# Minibinder variants against a SnoaL-like protein

The target is a SnoaL-like domain-containing protein from Actinomycetes.

Target sequence: MTTSEIATVLAWHDALNERDLDTLIQVSSGDIEFGDANGAGQGHAALREWASSLATTAAVPGRMYVRDGVVVAEEEDGKAAAFRVVHDHVTSVFRHDDLASALAATELGEEDVAG

Starting binder: PSLEDFLEFLRVLLRDYADKFTPAAVAIIRAFIRRMERHREEYENPGSSYAKRKAAAAAFVKKHSAGIPEAREVLDGMDDGEGFRRALERLRRQ

This is the structural model for those sequences.
């Protein structure tokens, strides 16, 4: 059971959706890597700018897949996000256009469903 | 315990014991409280994925509460509503 990873990702996702940038930074490592199909960035300053510019949905993540500090969370419209978590901080997050892409990139599968 | 009892437990931790947690852990607990308040009906449904998320919150707190024996006692009562509330009263008074 990888409960700390789940807790961290849910908090990170919640902070982003609520535009709670202080919390978002608090649960992100200083060298966090983040990105999607449109671009990527690194670090707290870049993350704060990126989060401020998003048209963010308030959707709660669907199914979550977890193994060895890696989390894939389903999002709306078939999308997914892949996270890396270390010591209660997100160290990377990349948004994927579909769940299969996120699972393939992280080598997770149905045996890794955690919630 | 009822969802409201569990939420009160988390609120007491943040109110009276925040210094026993890292800032990241405090942020994570705060996020659980926020989500449970917004999605009460889902979190009270034992057949939903939300039940696993409530269990994850409890396990997270248990992992991070080694320095708070009274919090561990509350968590030990997760299957006993009267025991949970009694332990929570002891925690609140510490």
């Amino acid at each position: 059971m990888t409960t700390s990873e789940i807790a961290t990702v849910l908090a990170w996702h919640d902070a982003l959706n609520e535009r709670d940038l202080d919390t978002l930074i608090q649960v992100s490592s200083g060298d966090i890597e983040f990105g999607d199909a449109n671009g990527a960035g690194q670090g707290h300053a870049a993350l704060r700018e990126w989060a401020s510019s998003l048209a963010t949905t308030a959707a709660v993540p669907g199914r979550m897949y977890v193994r060895d500090g890696v989390v894939v969370a389903e999002e709306e419209d078939g999308k997914a996000a892949a996270f890396r978590v270390v010591h209660d901080h997100v160290t990377s997050v990349f948004r994927h256009d579909d769940l299969a892409s996120a699972l393939a990139a992280t080598e997770l599968g149905e045996e890794d469903v955690a919630g | 315990p009822s969802l409201e009892d569990f939420l009160e437990f988390l609120r007491v931790l943040l109110r009276d014991y925040a210094d026993k947690f890292t800032p990241a852990a405090v942020a994570i607990i705060r996020a659980f409280i926020r989500r449970m308040e917004r999605h009460r009906e889902e979190y009270e449904n034992p057949g939903s994925s939300y039940a696993k998320r409530k269990a994850a919150a409890a396990a997270f707190v248990k992992k991070h509460s080694a320095g708070i024996p009274e919090a561990r006692e509350v968590l030990d009562g997760m299957d006993d509503g009267e025991g949970f509330r009694r332990a929570l009263e002891r925690l609140r008074r510490q």

Every structure and binding effect here is computed, so treat each as a presumably sensible guess from a prediction model and not a measurement.

## The start of binder helix 2

The first variant changes I to F at position 28, where the isoleucine nestles among target A7, T8, A11 and V27. This makes predicted binding much weaker. The model cannot place the variant reliably, so there are no new contacts to read, but the ring is probably the wrong shape for this spot. The starting binder remains the parent, meaning the best design so far, on which each variant is built.

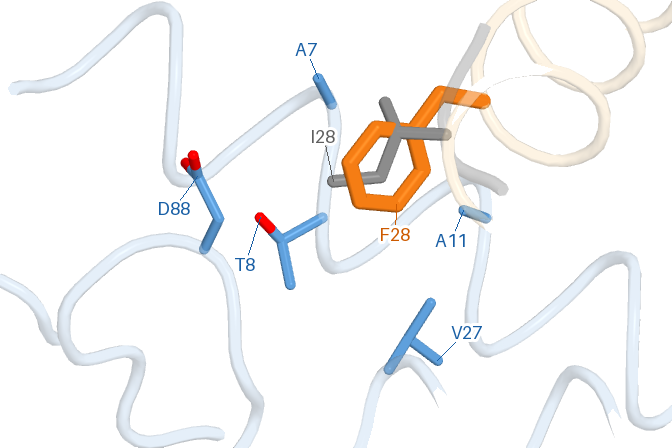
I to F at position 28, with the old side chain in gray, the new one in orange, and target A7, T8, A11, V27 and D88 in blue. The close-ups each come from a single predicted structure, whose polar contacts are dashed; the text follows the consensus of the predictions, so the two can differ.

Next is A to M at position 27, where the alanine only grazes target T23, Q26 and V27. Relative to the parent, this weakens the predicted association. No dependable binding geometry emerges. There may be too little room here for a long side chain.

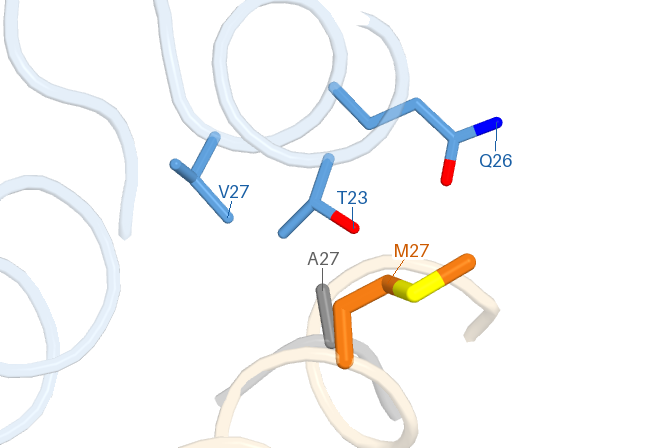
A to M at position 27, beside target T23, Q26 and V27.

P to S at position 23 replaces a proline resting against target Q26. The variant underperforms the parent in the prediction. Its placement is also uncertain, though losing the ring could cost both a small packing surface and rigidity at the start of the helix.

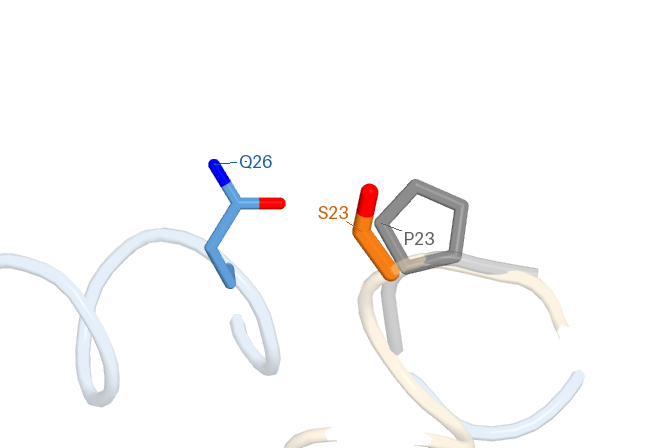
P to S at position 23, with target Q26.

A to V at position 24 enlarges a residue that touches target H89. It makes modelled binding much stronger, and this variant becomes the parent. The valine keeps that contact and also reaches target V27 and D88, probably filling space that alanine leaves empty. Elsewhere, binder F32 now meets target L10, binder R34 packs against target D20, and binder K63 forms a salt bridge with target D88.

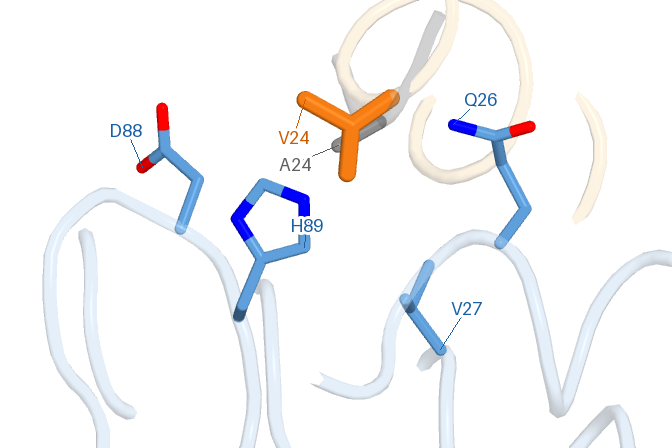
A to V at position 24, among target Q26, V27, D88 and H89.

I to M at position 28 revisits the isoleucine lying against target A7, T8, A11 and V27. Relative to the parent, the computed association weakens sharply, and the model settles on no trustworthy complex. Both methionine and phenylalanine are hydrophobic, so the site seems to need more than that, most likely isoleucine's compact, branched shape.

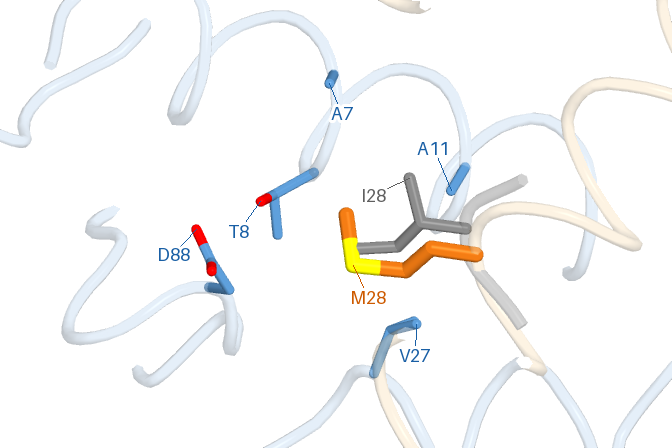
I to M at position 28, with target A7, T8, A11, V27 and D88.

## Binder helix 3 and the target's N-terminal end

The next variant combines R to Q at position 53 with A to G at position 55. The arginine lies against target L10 and hydrogen bonds to the backbone of target P61, G62 and G115, while the alanine has no consistent contact. The pair is predicted to outperform the parent by a wide margin, and both changes carry forward.

Binder Q53 keeps only the contact with target L10, and binder G55 just brushes target T2. The backbone of binder P23 gains a hydrogen bond to target Q26. Binder R34 moves its salt bridge from target D14 to E18 and stops packing against target E18 and D20. Arginine's hydrogen bonds may not repay the cost of confining a long, charged side chain, but neither change is tested alone, so neither gets the credit.

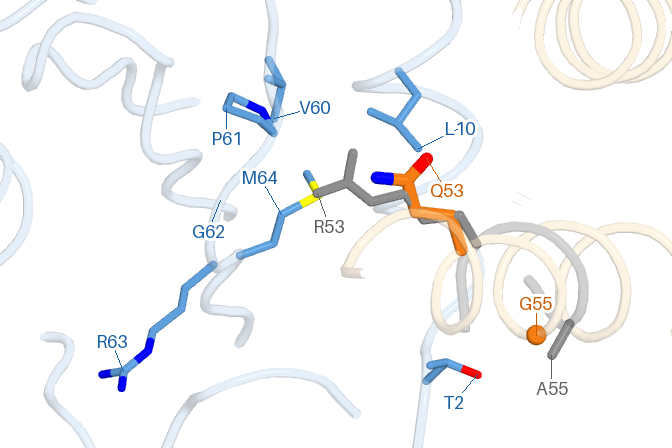
R to Q at position 53 and A to G at position 55, with target T2, L10 and V60 through M64.

A to D at position 56 comes together with E to G at position 70. The alanine sits against target I6, and the glutamate, in helix 4, makes no lasting contact. Together they make predicted binding weaker. The aspartate touches target T2 and I6 and hydrogen bonds to the backbone of target T3, the glycine stays uninvolved, and binder P23 loses its bond to target Q26. Either a charge beside a hydrophobic residue or a helix loosened by glycine could be responsible.

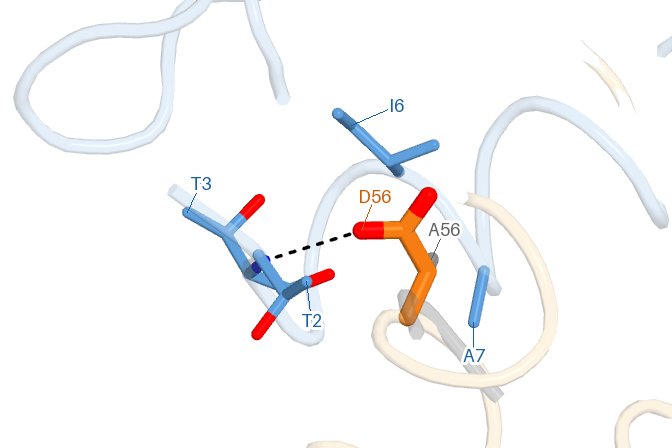
A to D at position 56, near target T2, T3, I6 and A7.

A to Q at position 56 puts a neutral, polar side chain in place of the methyl group touching target I6. Relative to the parent, it greatly weakens the modelled association. The glutamine contacts target T2 and I6, and binder V24 picks up packing against target D88, but the bond from binder P23 to target Q26 disappears again. Partly burying an amide without a hydrogen bond partner is a plausible cost.

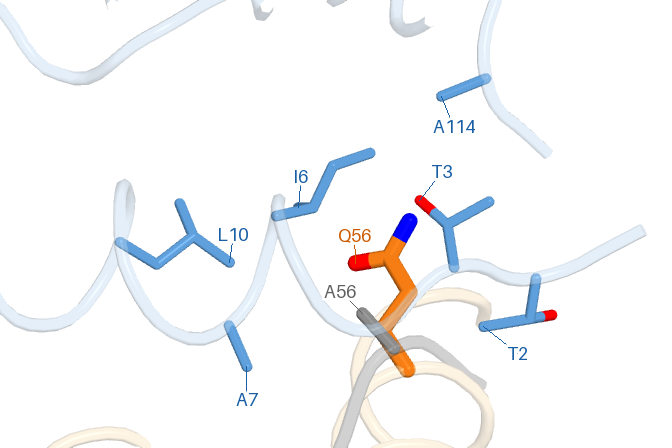
A to Q at position 56, with target T2, T3, I6, A7, L10 and A114.

Another variant pairs E to L at position 44, which has no regular target partner, with A to D at position 56, the neighbor of target I6. Its computed standing is far below the parent's. The leucine remains out of contact, while the aspartate leaves target I6 to touch and hydrogen bond with target T3. The binder shifts: its I28 loses target T8 and V27 and its P23 loses the bond to target Q26, while its A31 reaches target L10 and its R34 pairs with target D14. The disturbed packing may explain the drop, though it cannot be assigned to one change.

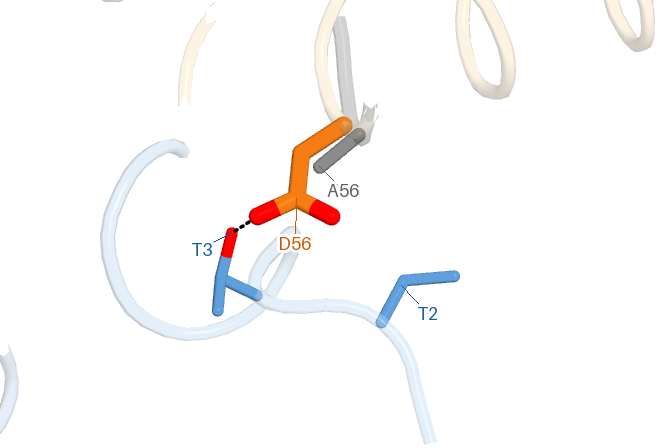
A to D at position 56, with target T2 and T3 and the parent overlaid on the new pose.

A to Y at position 56 swaps the same small contact with target I6 for an aromatic ring. Predicted binding is about the same, so the parent keeps alanine. The tyrosine lies against target T3, I6 and A114. Size alone is apparently not the problem here, and a ring may be tolerated because it still offers target I6 a nonpolar face.

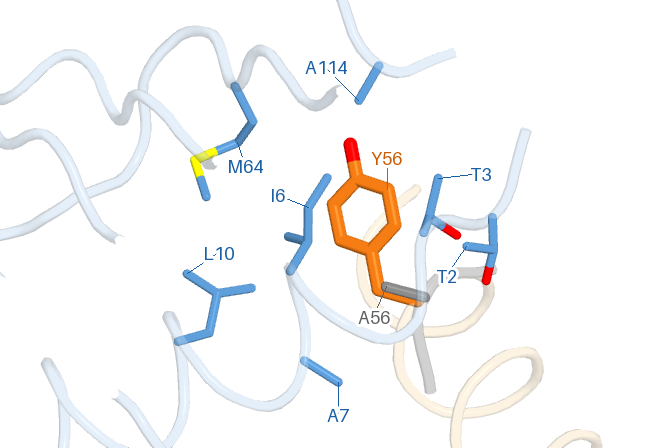
A to Y at position 56, among target residues including T3, I6 and A114.

## Along the target helix from I6 to E18

R to K at position 35 alters a residue that leans on target L10 and forms a salt bridge with target D14. Relative to the parent, this weakens the predicted association. The binder adopts a different pose, with the lysine against target P61, G62 and M64 and hydrogen bonded to the backbone of target G62 and G115. Keeping the charge is not enough, perhaps because lysine lacks arginine's broad, flat end.

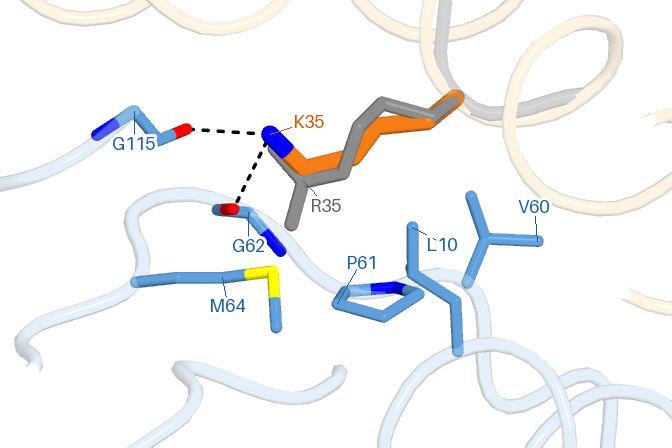
R to K at position 35, with target L10, P61, G62, M64 and G115 and the parent overlaid on the new pose.

A to D at position 56 now appears alone, again replacing the methyl group against target I6. The variant is predicted to underperform the parent. The aspartate still touches target I6 but gains no hydrogen bond, and binder P23 loses its bond to target Q26. This fits a penalty for stripping water from a carboxylate beside a nonpolar surface.

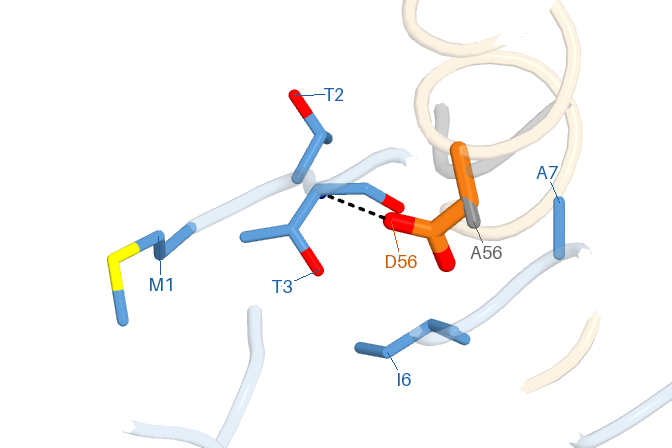
A to D at position 56, beside target M1, T2, T3, I6 and A7.

F to N at position 32 replaces a ring that covers target A7 and L10. The change makes computed binding stronger and joins the parent. The asparagine still packs against target A7 and also hydrogen bonds to its backbone. Binder I28 gains target D88, and binder R38 forms a salt bridge with target D14 and packs against target E18. Binder R34 and R35 lose their bridges to target E18 and D14, respectively. A small polar group probably works here because it finds a partner and may let the helices sit more snugly.

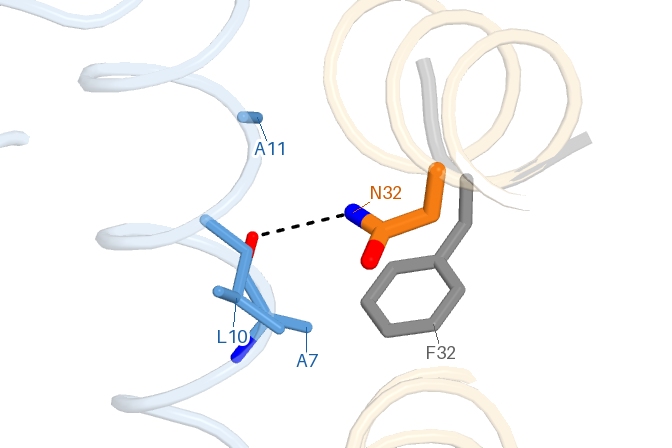
F to N at position 32, facing target A7, L10 and A11.

Q to E at position 53 puts a negative charge on the residue resting against target L10. Relative to the parent, the modelled association weakens. The glutamate leaves that contact and only skims target I6 and A114, and binder S49 stops packing against target G62. Since the two side chains are nearly the same shape, the likely cause is the charge or the loss of the amide's hydrogen bond donor.

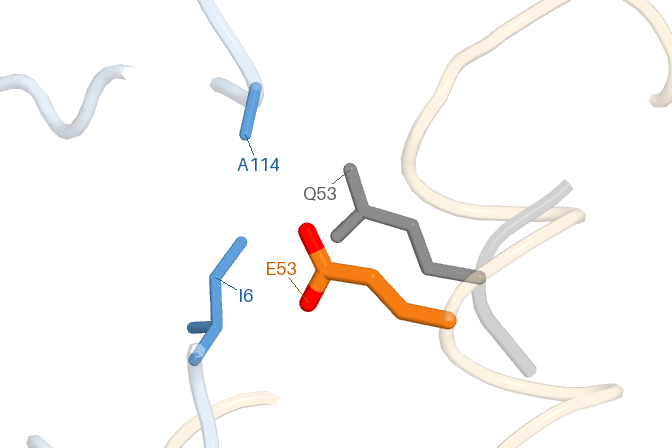
Q to E at position 53, with target I6 and A114 and the parent overlaid on the new pose.

N to F at position 32 is combined with H to D at position 39. The asparagine packs and hydrogen bonds at target A7, while the histidine has no persistent contact in this parent. The variant falls far short of the parent in the prediction and cannot be placed with confidence. Restoring phenylalanine presumably undoes the earlier gain, and the aspartate may add a penalty of its own, but it is not tested separately.

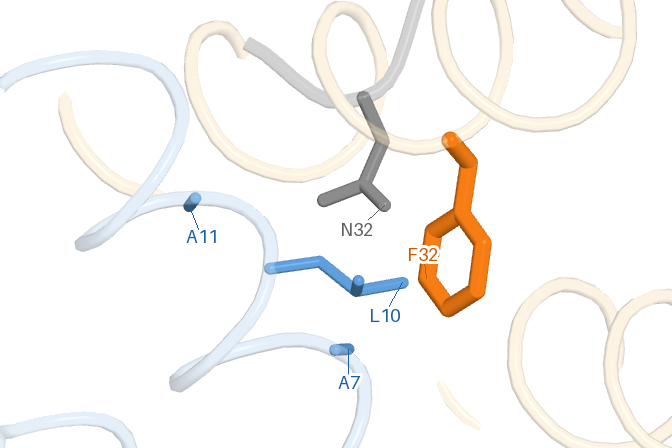
N to F at position 32, with target A7, L10 and A11.

R to F at position 35 replaces an arginine that now only packs against target L10. This leaves expected binding essentially unchanged, and the parent stays. The ring contacts target L10, D14 and P61. Binder A31 and R34 both gain contact with target D14, the latter with a salt bridge, while binder R38 loses its bridge there and its packing on target E18. In this parent, a flat packing surface seems to serve with or without a charge.

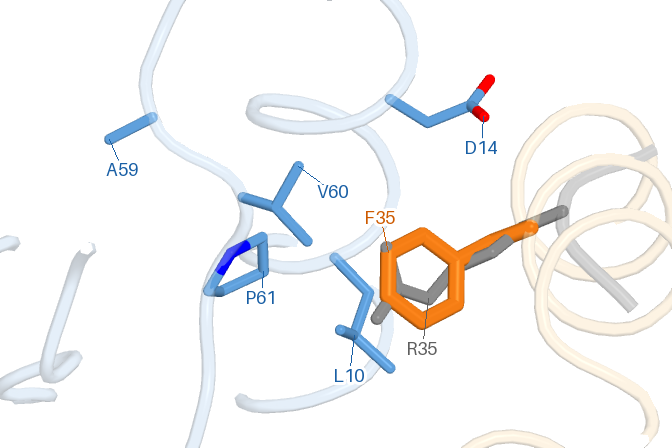
R to F at position 35, near target L10, D14, A59, V60 and P61.

A to D at position 56 returns in the current parent, where the alanine touches target I6 and A7 and its backbone hydrogen bonds to target T2. Relative to that parent, the predicted association is much weaker. The aspartate contacts only target T3, and binder P23 again loses its bond to target Q26. The alanine is more fully engaged in this background, so there may be more to lose.

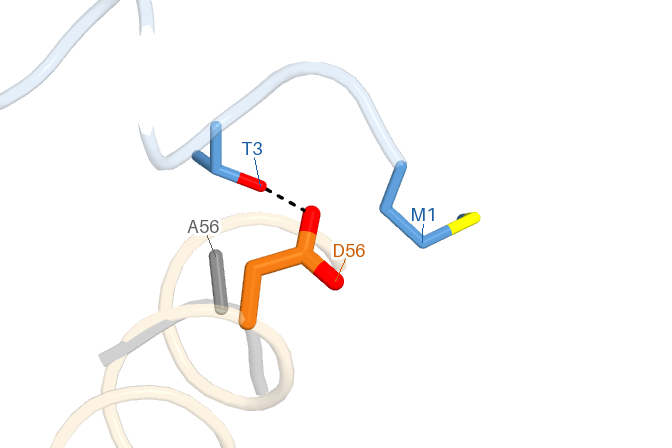
A to D at position 56, with target M1 and T3 and the parent overlaid on the new pose.

R to D at position 38 comes with H to Q at position 64. The arginine forms salt bridges with target D14 and E18, and the histidine hydrogen bonds to target D88. In the model, this pair underperforms the parent. The glutamine preserves the hydrogen bond, whereas the aspartate puts a negative charge close to target E18. Binder R34 and R35 take over the bridges to target E18 and D14, binder A59 gains target S4, and binder A56 loses target A7. The charge reversal is the likelier cause, although the two changes are not separated.

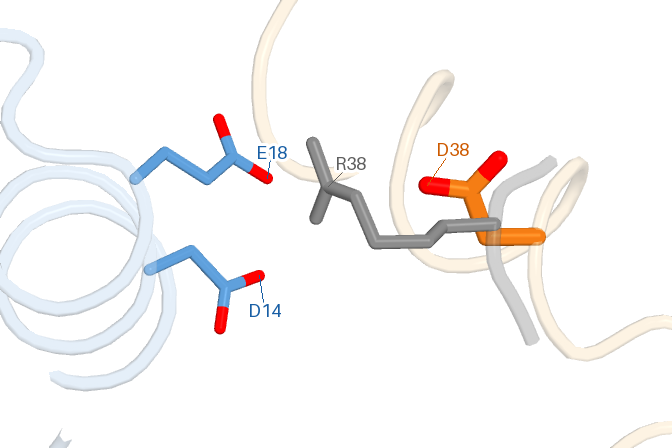
R to D at position 38, opposite target D14 and E18.

## What this target wants from a binder

The best design overall carries A to V at position 24, F to N at position 32, R to Q at position 53 and A to G at position 55. It is predicted to bind far better than the starting binder, with a confidently modelled interface.

Final binder: PSLEDFLEFLRVLLRDYADKFTPVAVAIIRANIRRMERHREEYENPGSSYAKQKGAAAAFVKKHSAGIPEAREVLDGMDDGEGFRRALERLRRQ

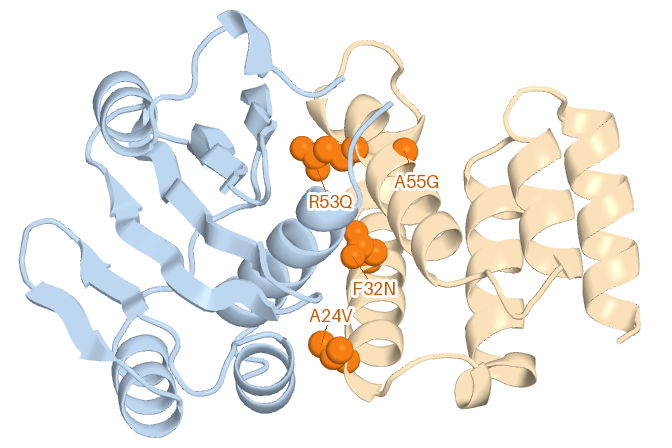
The whole final complex, with the target in pale blue, the binder in pale orange and the side chains that differ from the start as orange spheres.

On binder helix 2, the predictions favor compact, branched hydrophobic residues: V24 against target V27 and H89, and I28 among target A7, T8, A11 and V27. They prefer proline to serine at position 23, alanine to methionine at position 27, and at position 32 an asparagine that can bond to the backbone of target A7. Position 35 accepts arginine or phenylalanine against target L10, and the acidic target pair D14 and E18 appears best served by a positive residue such as binder R38.

On binder helix 3, they favor neutral Q53 against target L10, in company with binder G55, and alanine at position 56 against target I6, where tyrosine is tolerated without a gain. Binder F60, K63 and H64 gather around target D88, though none is varied alone.

The predictions argue against phenylalanine or methionine at binder position 28, lysine at 35, glutamate at 53, and aspartate or glutamine at 56. Aspartate at 38 or 39 also looks unfavorable, but that evidence comes only from paired changes.